# Substitutions in a minibinder against a putative HTH-type transcriptional regulator

Target, a putative HTH-type transcriptional regulator from Eubacteriales: MQLTRKTEYAVRTLLELVSRPWGELVQTCEIAETKDIPEPFLNKTIRDLARAGFVETRRGKMGGVRLIKPGDSFTMADVVETIEGPLAINPCLRDSYSCINKSSCSVRQFLMESQARFVEHLNSKTFAELIGQDCEK

Starting minibinder, 88 residues: GEREERIRRLRRQLRRHSRYLRALIRELRERYGIELPEEPGDEGKRILDAFSETFPDDDNFKDGKEDYVNAQRFMRELRRQIRELEAQ

A model of the two together, with the target as the first chain:
Amino acid sequence: MQLTRKTEYAVRTLLELVSRPWGELVQTCEIAETKDIPEPFLNKTIRDLARAGFVETRRGKMGGVRLIKPGDSFTMADVVETIEGPLAINPCLRDSYSCINKSSCSVRQFLMESQARFVEHLNSKTFAELIGQDCEK
Amino acid sequence: GEREERIRRLRRQLRRHSRYLRALIRELRERYGIELPEEPGDEGKRILDAFSETFPDDDNFKDGKEDYVNAQRFMRELRRQIRELEAQ
């Protein structure tokens, strides 16, 4: 699996929103400036996040975007899986090695373990905890 | 003054789009082996159209094609607005 710019922009957007007071409506032009995302593509990102239930938008010139999931309720894994789909960090988990039964089983199991540890790490901190590493609690 | 400030804002937006486009071109090259121009024009869209039958059910390809075409379109419009203001 290779992460895309879509995922990076989603993460940047959510980090910005999580850093704001809960319930604050933030203008898309402000997020675009702060996180260096061209506004049309930020709007696309926001639509995807709204569809997934992370944010809501308000129309009009006084509009903007705000979180509807608390920053302490979701992780990097949640965001990645929403944007990219199920994680498969190792292509060979679907492809058989040139299989001579026994050795391919142990290698495949090792790689499955490695993927599980990667996903576990992506789940180890909420977005609120990621912000907290840079801010005093 | 005011005209100069607007030109500066548009050039900043254009640079932001340019960085986005370069990153997208890298992603499409790395993922699909497709070489795309950064320069203005319709060649990139033509190349991506030719590859559409190669990746018919790949949502990441479809999104990447749409984003590439839109980035080129937005940059063209920004360049047009800058030229218009510079001619005043």
């Amino acid at each position: 699996m290779q992460l895309t710019r879509k995922t990076e922009y989603a993460v940047r957007t959510l980090l910005e929103l999580v850093s704001r007071p809960w319930g604050e409506l933030v203008q898309t032009c402000e997020i675009a400036e702060t996180k260096d995302i061209p506004e049309p593509f930020l709007n696309k990102t926001i639509r995807d996040l709204a569809r997934a239930g992370f944010v809501e938008t308000r129309r009009g010139k006084m509009g903007g975007v705000r979180l509807i999931k608390p920053g302490d309720s979701f992780t990097m894994a949640d965001v990645v899986e929403t944007i990219e789909g199920p994680l498969a960090i190792n292509p060979c988990l679907r492809d058989s090695y040139s299989c001579i039964n026994k050795s391919s089983c142990s290698v495949r199991q090792f790689l499955m373990e490695s993927q599980a540890r990667f996903v576990e790490h992506l789940n180890s901190k909420t977005f609120a905890e990621l912000i907290g590493q840079d801010c005093e609690k | 003054g005011e005209r100069e400030e607007r030109i500066r804002r548009l050039r900043r937006q254009l640079r932001r789009h340019s960085r986005y486009l370069r990153a997208l071109i890298r992603e499409l090259r790395e993922r699909y082996g497709i070489e795309l121009p950064e320069e203005p024009g319709d060649e990139g869209k033509r190349i991506l159209d030719a590859f559409s039958e190669t990746f018919p059910d790949d949502d990441n390809f479809k999104d990447g094609k749409e984003d590439y075409v839109n980035a080129q379109r937005f940059m063209r419009e920004l360049r047009r607005q800058i030229r218009e203001l510079e001619a005043q």

The site combined a nonpolar patch on the target (Tyr9, Pro38, Pro40, Phe41) with acidic Glu33 and Asp36, basic Arg5, Lys6 and Lys44, and the N-terminal loop. The binder met it with helices 1 and 3.

All structures and binding effects here were computed by structure prediction, not measured. Each variant was compared with its parent, the best design up to that point. Substitutions always refer to the binder.

## The patch around target Phe41

Tyrosine 20 to phenylalanine, with alanine 71 to valine, ranked better and became the parent. Position 20 still packed against target Tyr9, Pro38 and Phe41, and position 71 against Phe41, although binder Arg16 lost its salt bridge to target Glu33. Removing a hydroxyl and adding methyl groups plausibly suited this nonpolar surface, but neither substitution was tested alone.

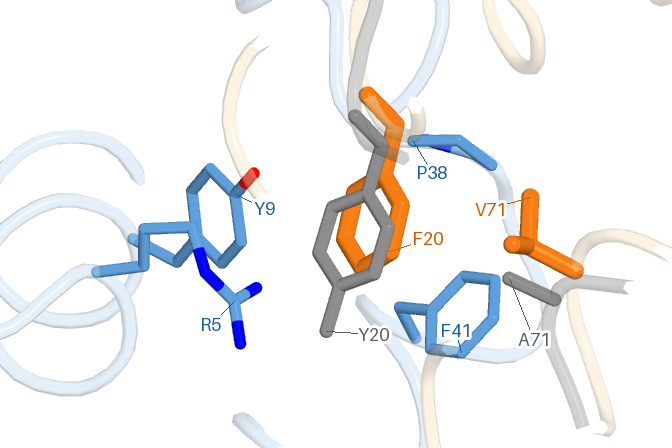
Tyrosine 20 to phenylalanine and alanine 71 to valine (old side chains gray, new orange), with target Tyr9, Pro38 and Phe41 in blue. Each close-up shows one of several predicted models, with close polar atoms joined by dashes; a bond that most other predictions lack is treated as absent in the text.

## The target loop from Asp36 to Pro38

Arginine 16 to lysine, with aspartate 67 to glutamate, ranked far worse and gave no reliable complex. Arg16 had lain along target Asp36, Ile37 and Pro38, pairing with Asp36, while Asp67 had bridged target Arg5 and Lys44. Both charges were conserved, so side-chain shape or reach probably mattered.

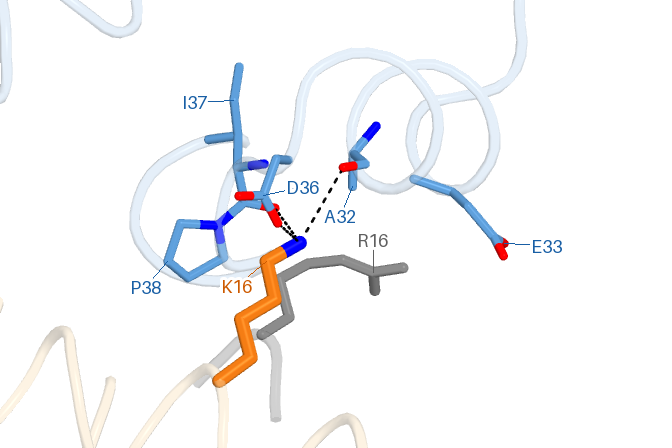
Arginine 16 to lysine, near target Asp36, Ile37 and Pro38.

Predicted affinity was also much lower for arginine 16 to methionine with leucine 24 to isoleucine, and the binder's placement became uncertain. Methionine could not pair with target Asp36, and branching near the backbone may have disturbed the packing of position 24 against target Arg5.

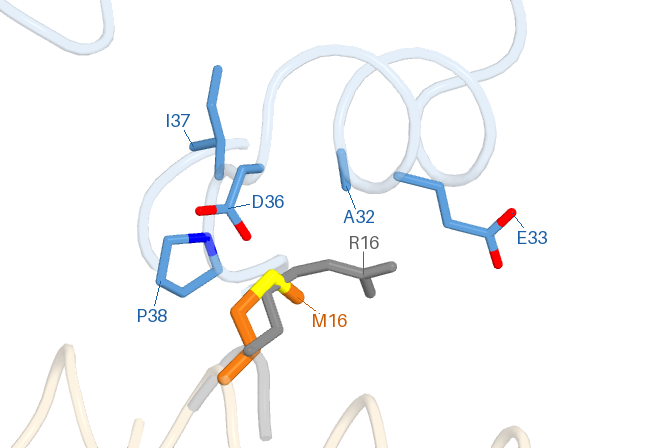
Arginine 16 to methionine, beside target Glu33 and Asp36.

Arginine 16 to phenylalanine, with phenylalanine 20 to tyrosine, ranked far worse, without a dependable pose. Tyr20 had been accommodated in the starting design, which cast more suspicion on the nonpolar ring introduced beside target Asp36.

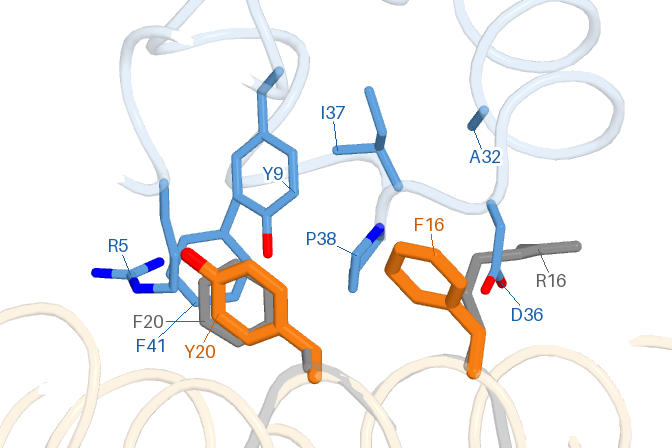
Arginine 16 to phenylalanine and phenylalanine 20 to tyrosine, overlaid on the parent's pose near target Asp36 and Phe41.

Pairing arginine 16 to phenylalanine with arginine 31 to lysine likewise ranked far worse and left the docking unresolved. Arg31 had hydrogen-bonded to the backbone of target Gln2, but the recurrence of Phe16 suggested that the target loop preferred a polar partner.

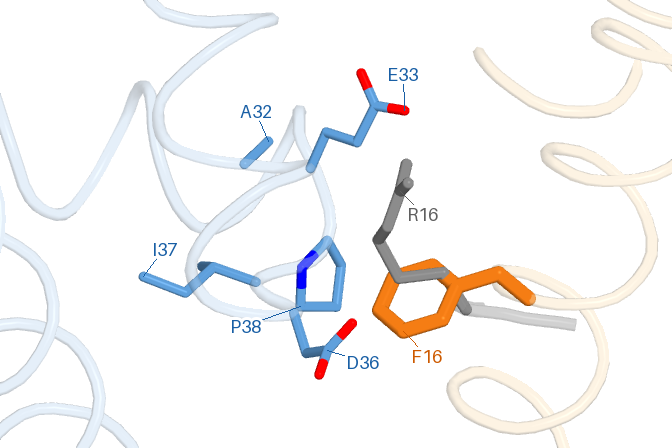
Arginine 16 to phenylalanine, near target Asp36, Ile37 and Pro38.

## Around target Arg5 and Phe41

Alanine 23 to glutamine, with leucine 24 to tryptophan, ranked worse. Position 23 lost its marginal contact with target Arg5, while Trp24 reached beyond Arg5 to Pro38 and Phe41, and the binder shifted. Binder Gln13 gained a hydrogen bond to target Glu39, and Arg16 bonded to the backbone of target Ala32 and Ile37 but stopped packing along the loop. The new contacts apparently did not compensate.

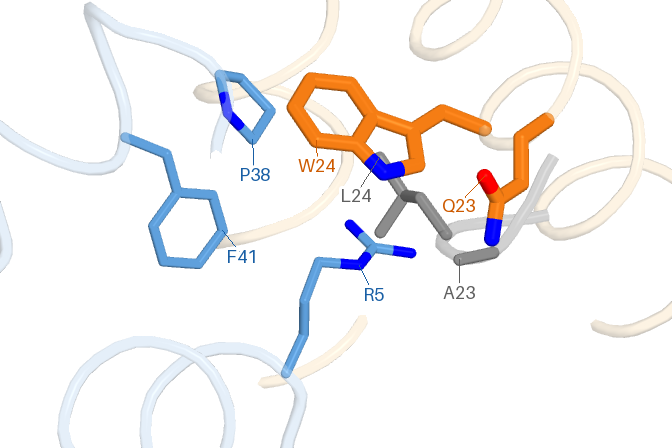
Alanine 23 to glutamine and leucine 24 to tryptophan, with target Arg5, Pro38 and Phe41.

Glutamate 27 to lysine, with aspartate 67 to asparagine, lowered predicted affinity sharply, and no trustworthy pose emerged. Both acids had formed salt bridges with target Arg5, and Glu27 had also bonded to its backbone. Reversing one charge and removing the other probably left this basic region poorly matched.

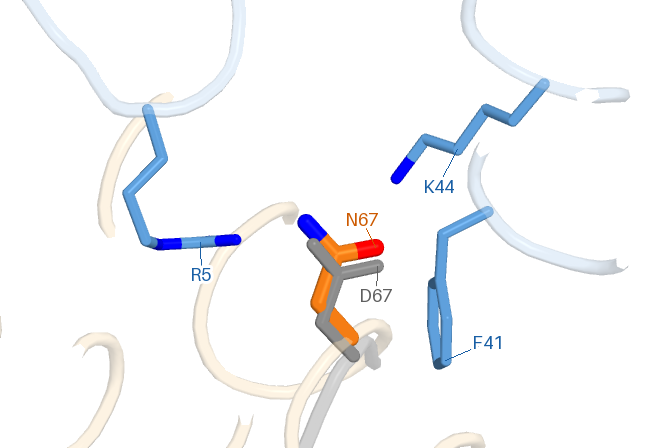
Aspartate 67 to asparagine, overlaid on the parent's pose with target Arg5, Phe41 and Lys44.

A variant combining histidine 17 to leucine, leucine 28 to phenylalanine and aspartate 67 to glutamate ranked far worse and could not be placed reliably. His17 had rested on target Pro38, whereas Leu28 had made no stable contact. Glu67 again accompanied a large loss, hinting that the shorter acid fitted better between target Arg5 and Lys44.

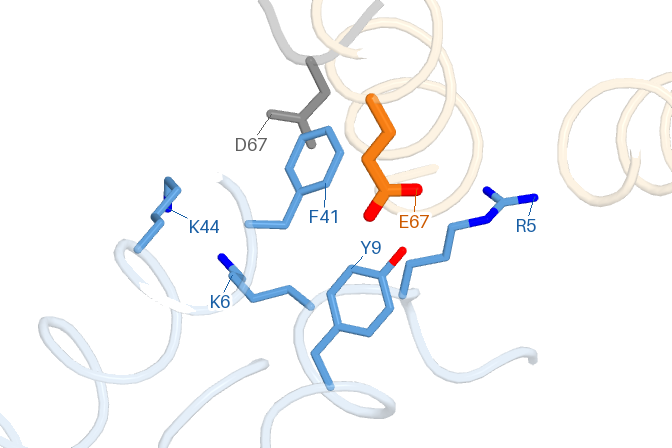
Aspartate 67 to glutamate, near target Arg5, Phe41 and Lys44.

With alanine 23 to proline and phenylalanine 74 to tyrosine, predicted affinity was much lower and the complex poorly defined. Proline may have distorted helix 1, and tyrosine added a hydroxyl to a ring that had packed against target Pro40 and Phe41.

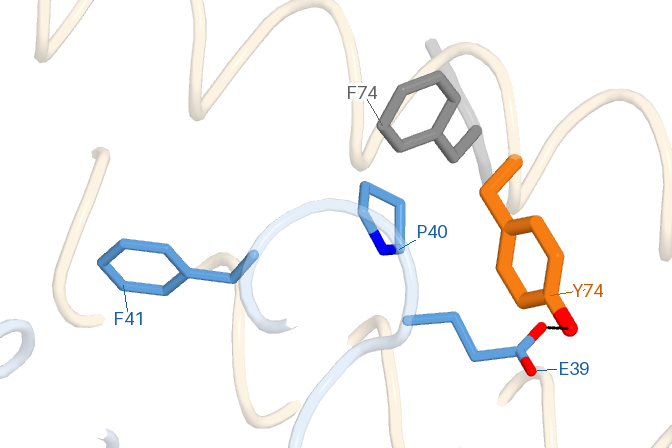
Phenylalanine 74 to tyrosine, beside target Pro40 and Phe41.

## The target loop, adjoining helix and binder periphery

Arginine 16 to glutamine, with phenylalanine 74 to histidine, ranked better and was carried forward. Gln16 gave up the salt bridge to target Asp36 but hydrogen-bonded to the backbone of Ala32 and Ile37 while still packing along the loop. His74 kept the contacts with target Pro40 and Phe41. Position 16 thus needed no positive charge, and an amide may have suited the exposed backbone, though either substitution could have produced the gain.

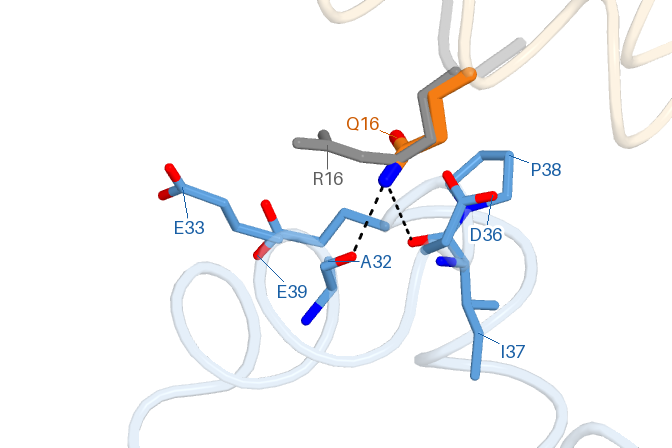
Arginine 16 to glutamine, with target Ala32, Asp36, Ile37 and Pro38.

Glutamate 39 to proline, with phenylalanine 51 to tyrosine, ranked about the same and was not retained. Neither position, in a binder loop and helix 2 respectively, steadily touched the target. Elsewhere, binder Arg12 paired with target Glu33 and binder Asn60 met target Thr4, without evident benefit.

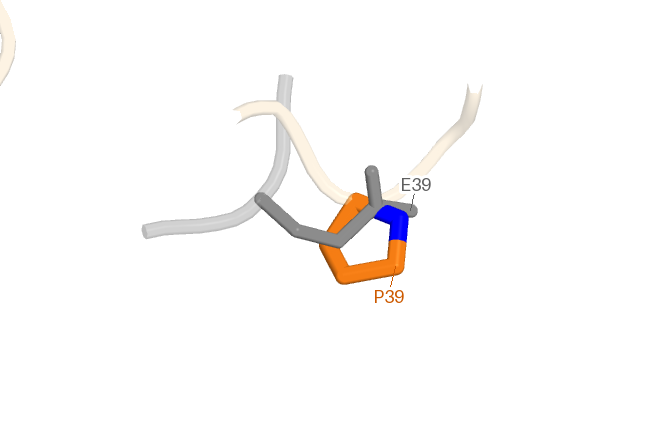
Glutamate 39 to proline, with no target residue close enough to draw.

Asparagine 70 to phenylalanine, with histidine 74 to phenylalanine, ranked far worse, leaving the binding mode uncertain. Both positions had packed against target Phe41. Because earlier parents had accommodated Phe74, crowding by the new ring at 70 was the likelier cause.

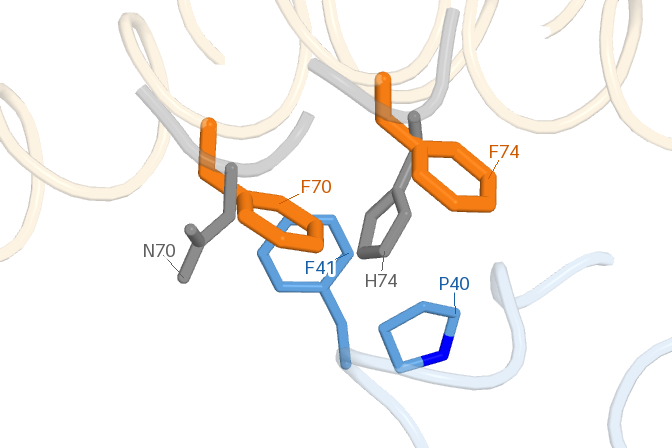
Asparagine 70 and histidine 74, each changed to phenylalanine, near target Pro40 and Phe41.

Predicted affinity fell steeply with glutamine 16 to phenylalanine and histidine 17 to leucine, and no convincing pose remained. Phenylalanine could not replace the side-chain hydrogen bonds of Gln16, and leucine removed the ring lying against target Pro38.

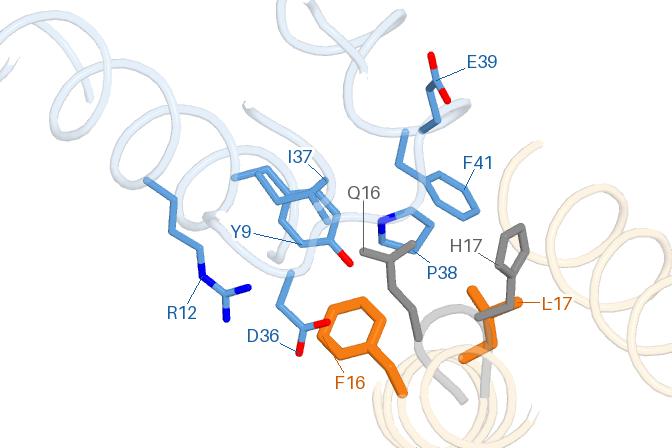
Glutamine 16 to phenylalanine and histidine 17 to leucine, along target Asp36, Ile37 and Pro38.

Arginine 26 to glutamate, glutamate 39 to proline and asparagine 70 to aspartate together raised predicted affinity, giving a new parent. Asp70 kept its packing against target Phe41 and added a salt bridge to Lys44, and binder Asn60 again met target Thr4. Positions 26 and 39 made no stable contact, so the salt bridge was a plausible explanation, although it was not isolated.

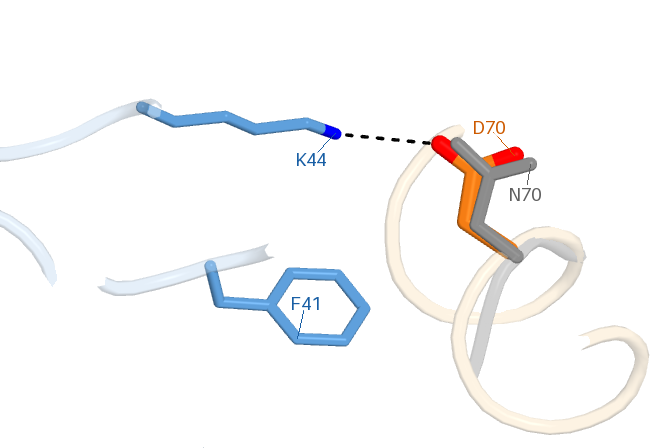
Asparagine 70 to aspartate, with target Phe41 and Lys44.

## The contact face of helix 1

Histidine 17 to tyrosine, phenylalanine 20 to tryptophan and leucine 24 to tryptophan together ranked far worse, with no well-defined complex. The original residues had formed a strip against target Pro38, Tyr9, Phe41 and Arg5. Enlarging them all probably overfilled the interface.

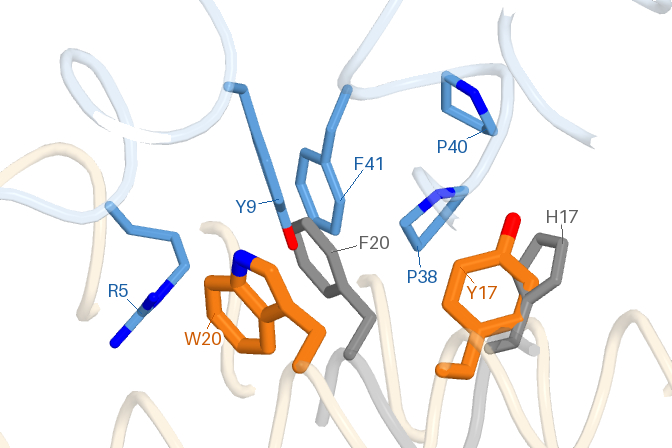
Histidine 17 to tyrosine and phenylalanine 20 to tryptophan, near target Tyr9, Pro38 and Phe41.

Phenylalanine 20 to lysine, leucine 24 to histidine and glutamate 27 to tyrosine gave much lower predicted affinity and an unreliable pose. This variant put a charge against the nonpolar patch and removed both a hydrophobic and an acidic partner of target Arg5. Any of these could have contributed.

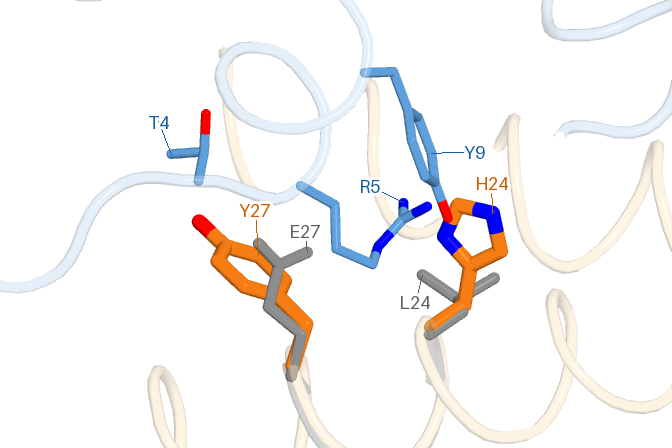
Leucine 24 to histidine and glutamate 27 to tyrosine, overlaid on the parent's pose near target Thr4, Arg5 and Tyr9.

## The binder periphery

Serine 18 to glutamate, with phenylalanine 51 to tyrosine, left predicted affinity essentially unchanged, and the parent was kept. Neither position engaged the target steadily, before or after.

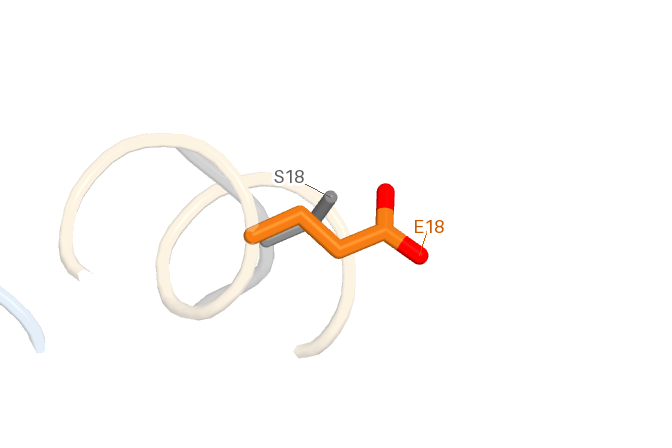
Serine 18 to glutamate, with no target residue within drawing range.

Phenylalanine 61 to tyrosine, with lysine 62 to leucine, ranked level with the parent and was set aside. Although both lay in helix 3, neither the old nor the new side chains held a contact with the target.

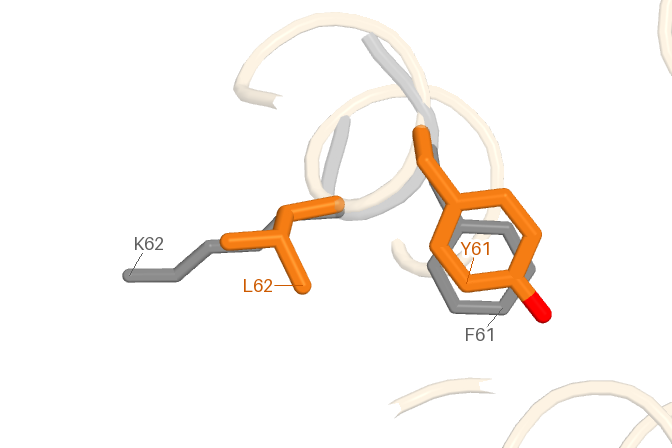
Phenylalanine 61 to tyrosine and lysine 62 to leucine, with no target residue near enough to show.

Proline 56 to lysine, with phenylalanine 61 to tyrosine, made no appreciable difference to the ranking and was not adopted. Loop position 56, like 61, remained without a lasting target contact.

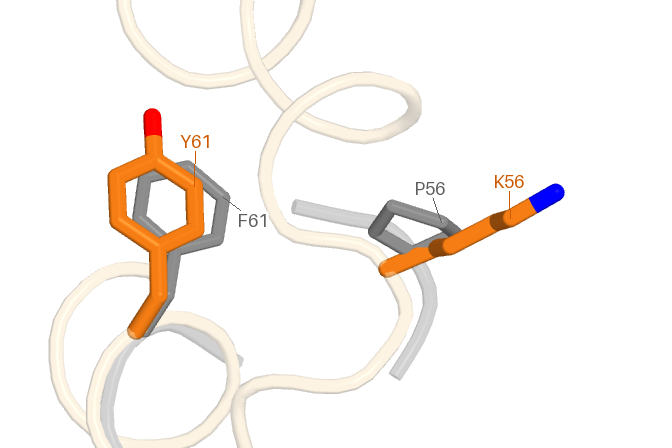
Proline 56 to lysine and phenylalanine 61 to tyrosine, too far from the target for its residues to be drawn.

## The resulting interface

The best design carried Gln16, Phe20, Glu26, Pro39, Asp70, Val71 and His74. It ranked far better than the start, and its interface was predicted with confidence.

Final sequence: GEREERIRRLRRQLRQHSRFLRALIEELRERYGIELPEPPGDEGKRILDAFSETFPDDDNFKDGKEDYVDVQRHMRELRRQIRELEAQ

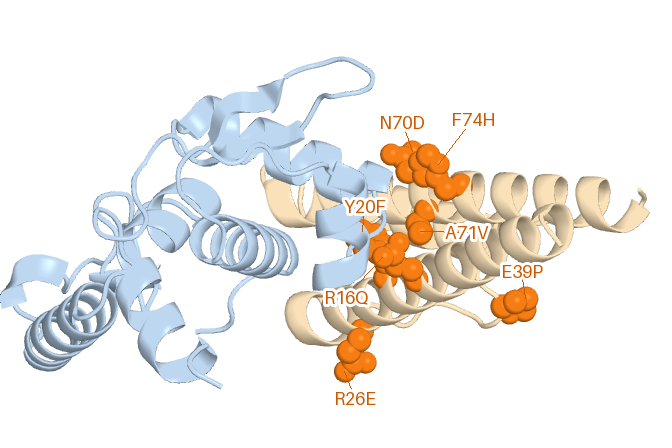
The final complex, with the target pale blue, the binder pale orange and side chains differing from the start as orange spheres.

The predictions favored moderately sized side chains on the target's nonpolar patch: binder Phe20 against Tyr9, Pro38 and Phe41, His17 against Pro38, Val71 against Phe41, and His74 against Pro40 and Phe41. Along the target loop they favored glutamine at binder position 16, which finally packed there and bonded to the Ala32 backbone, while binder Arg19 paired with target Asp36.

The target's basic residues were best matched by acids: binder Glu27 and Asp67 for Arg5, Asp63 for Lys6, and Asp67 and Asp70 for Lys44. Binder Leu24 also packed against target Arg5, while binder Glu30 and Arg31 bonded to target Gln2.

Substitutions were made in combination, so individual preferences remained inferences. On that basis, the predictions argued against nonpolar residues or lysine at 16, bulky rings at 24 or 70, enlarged or charged residues at 20, proline within helix 1, loss of the acid at 27, and lengthening or neutralizing Asp67. Variants confined to noncontacting positions offered no clear gain.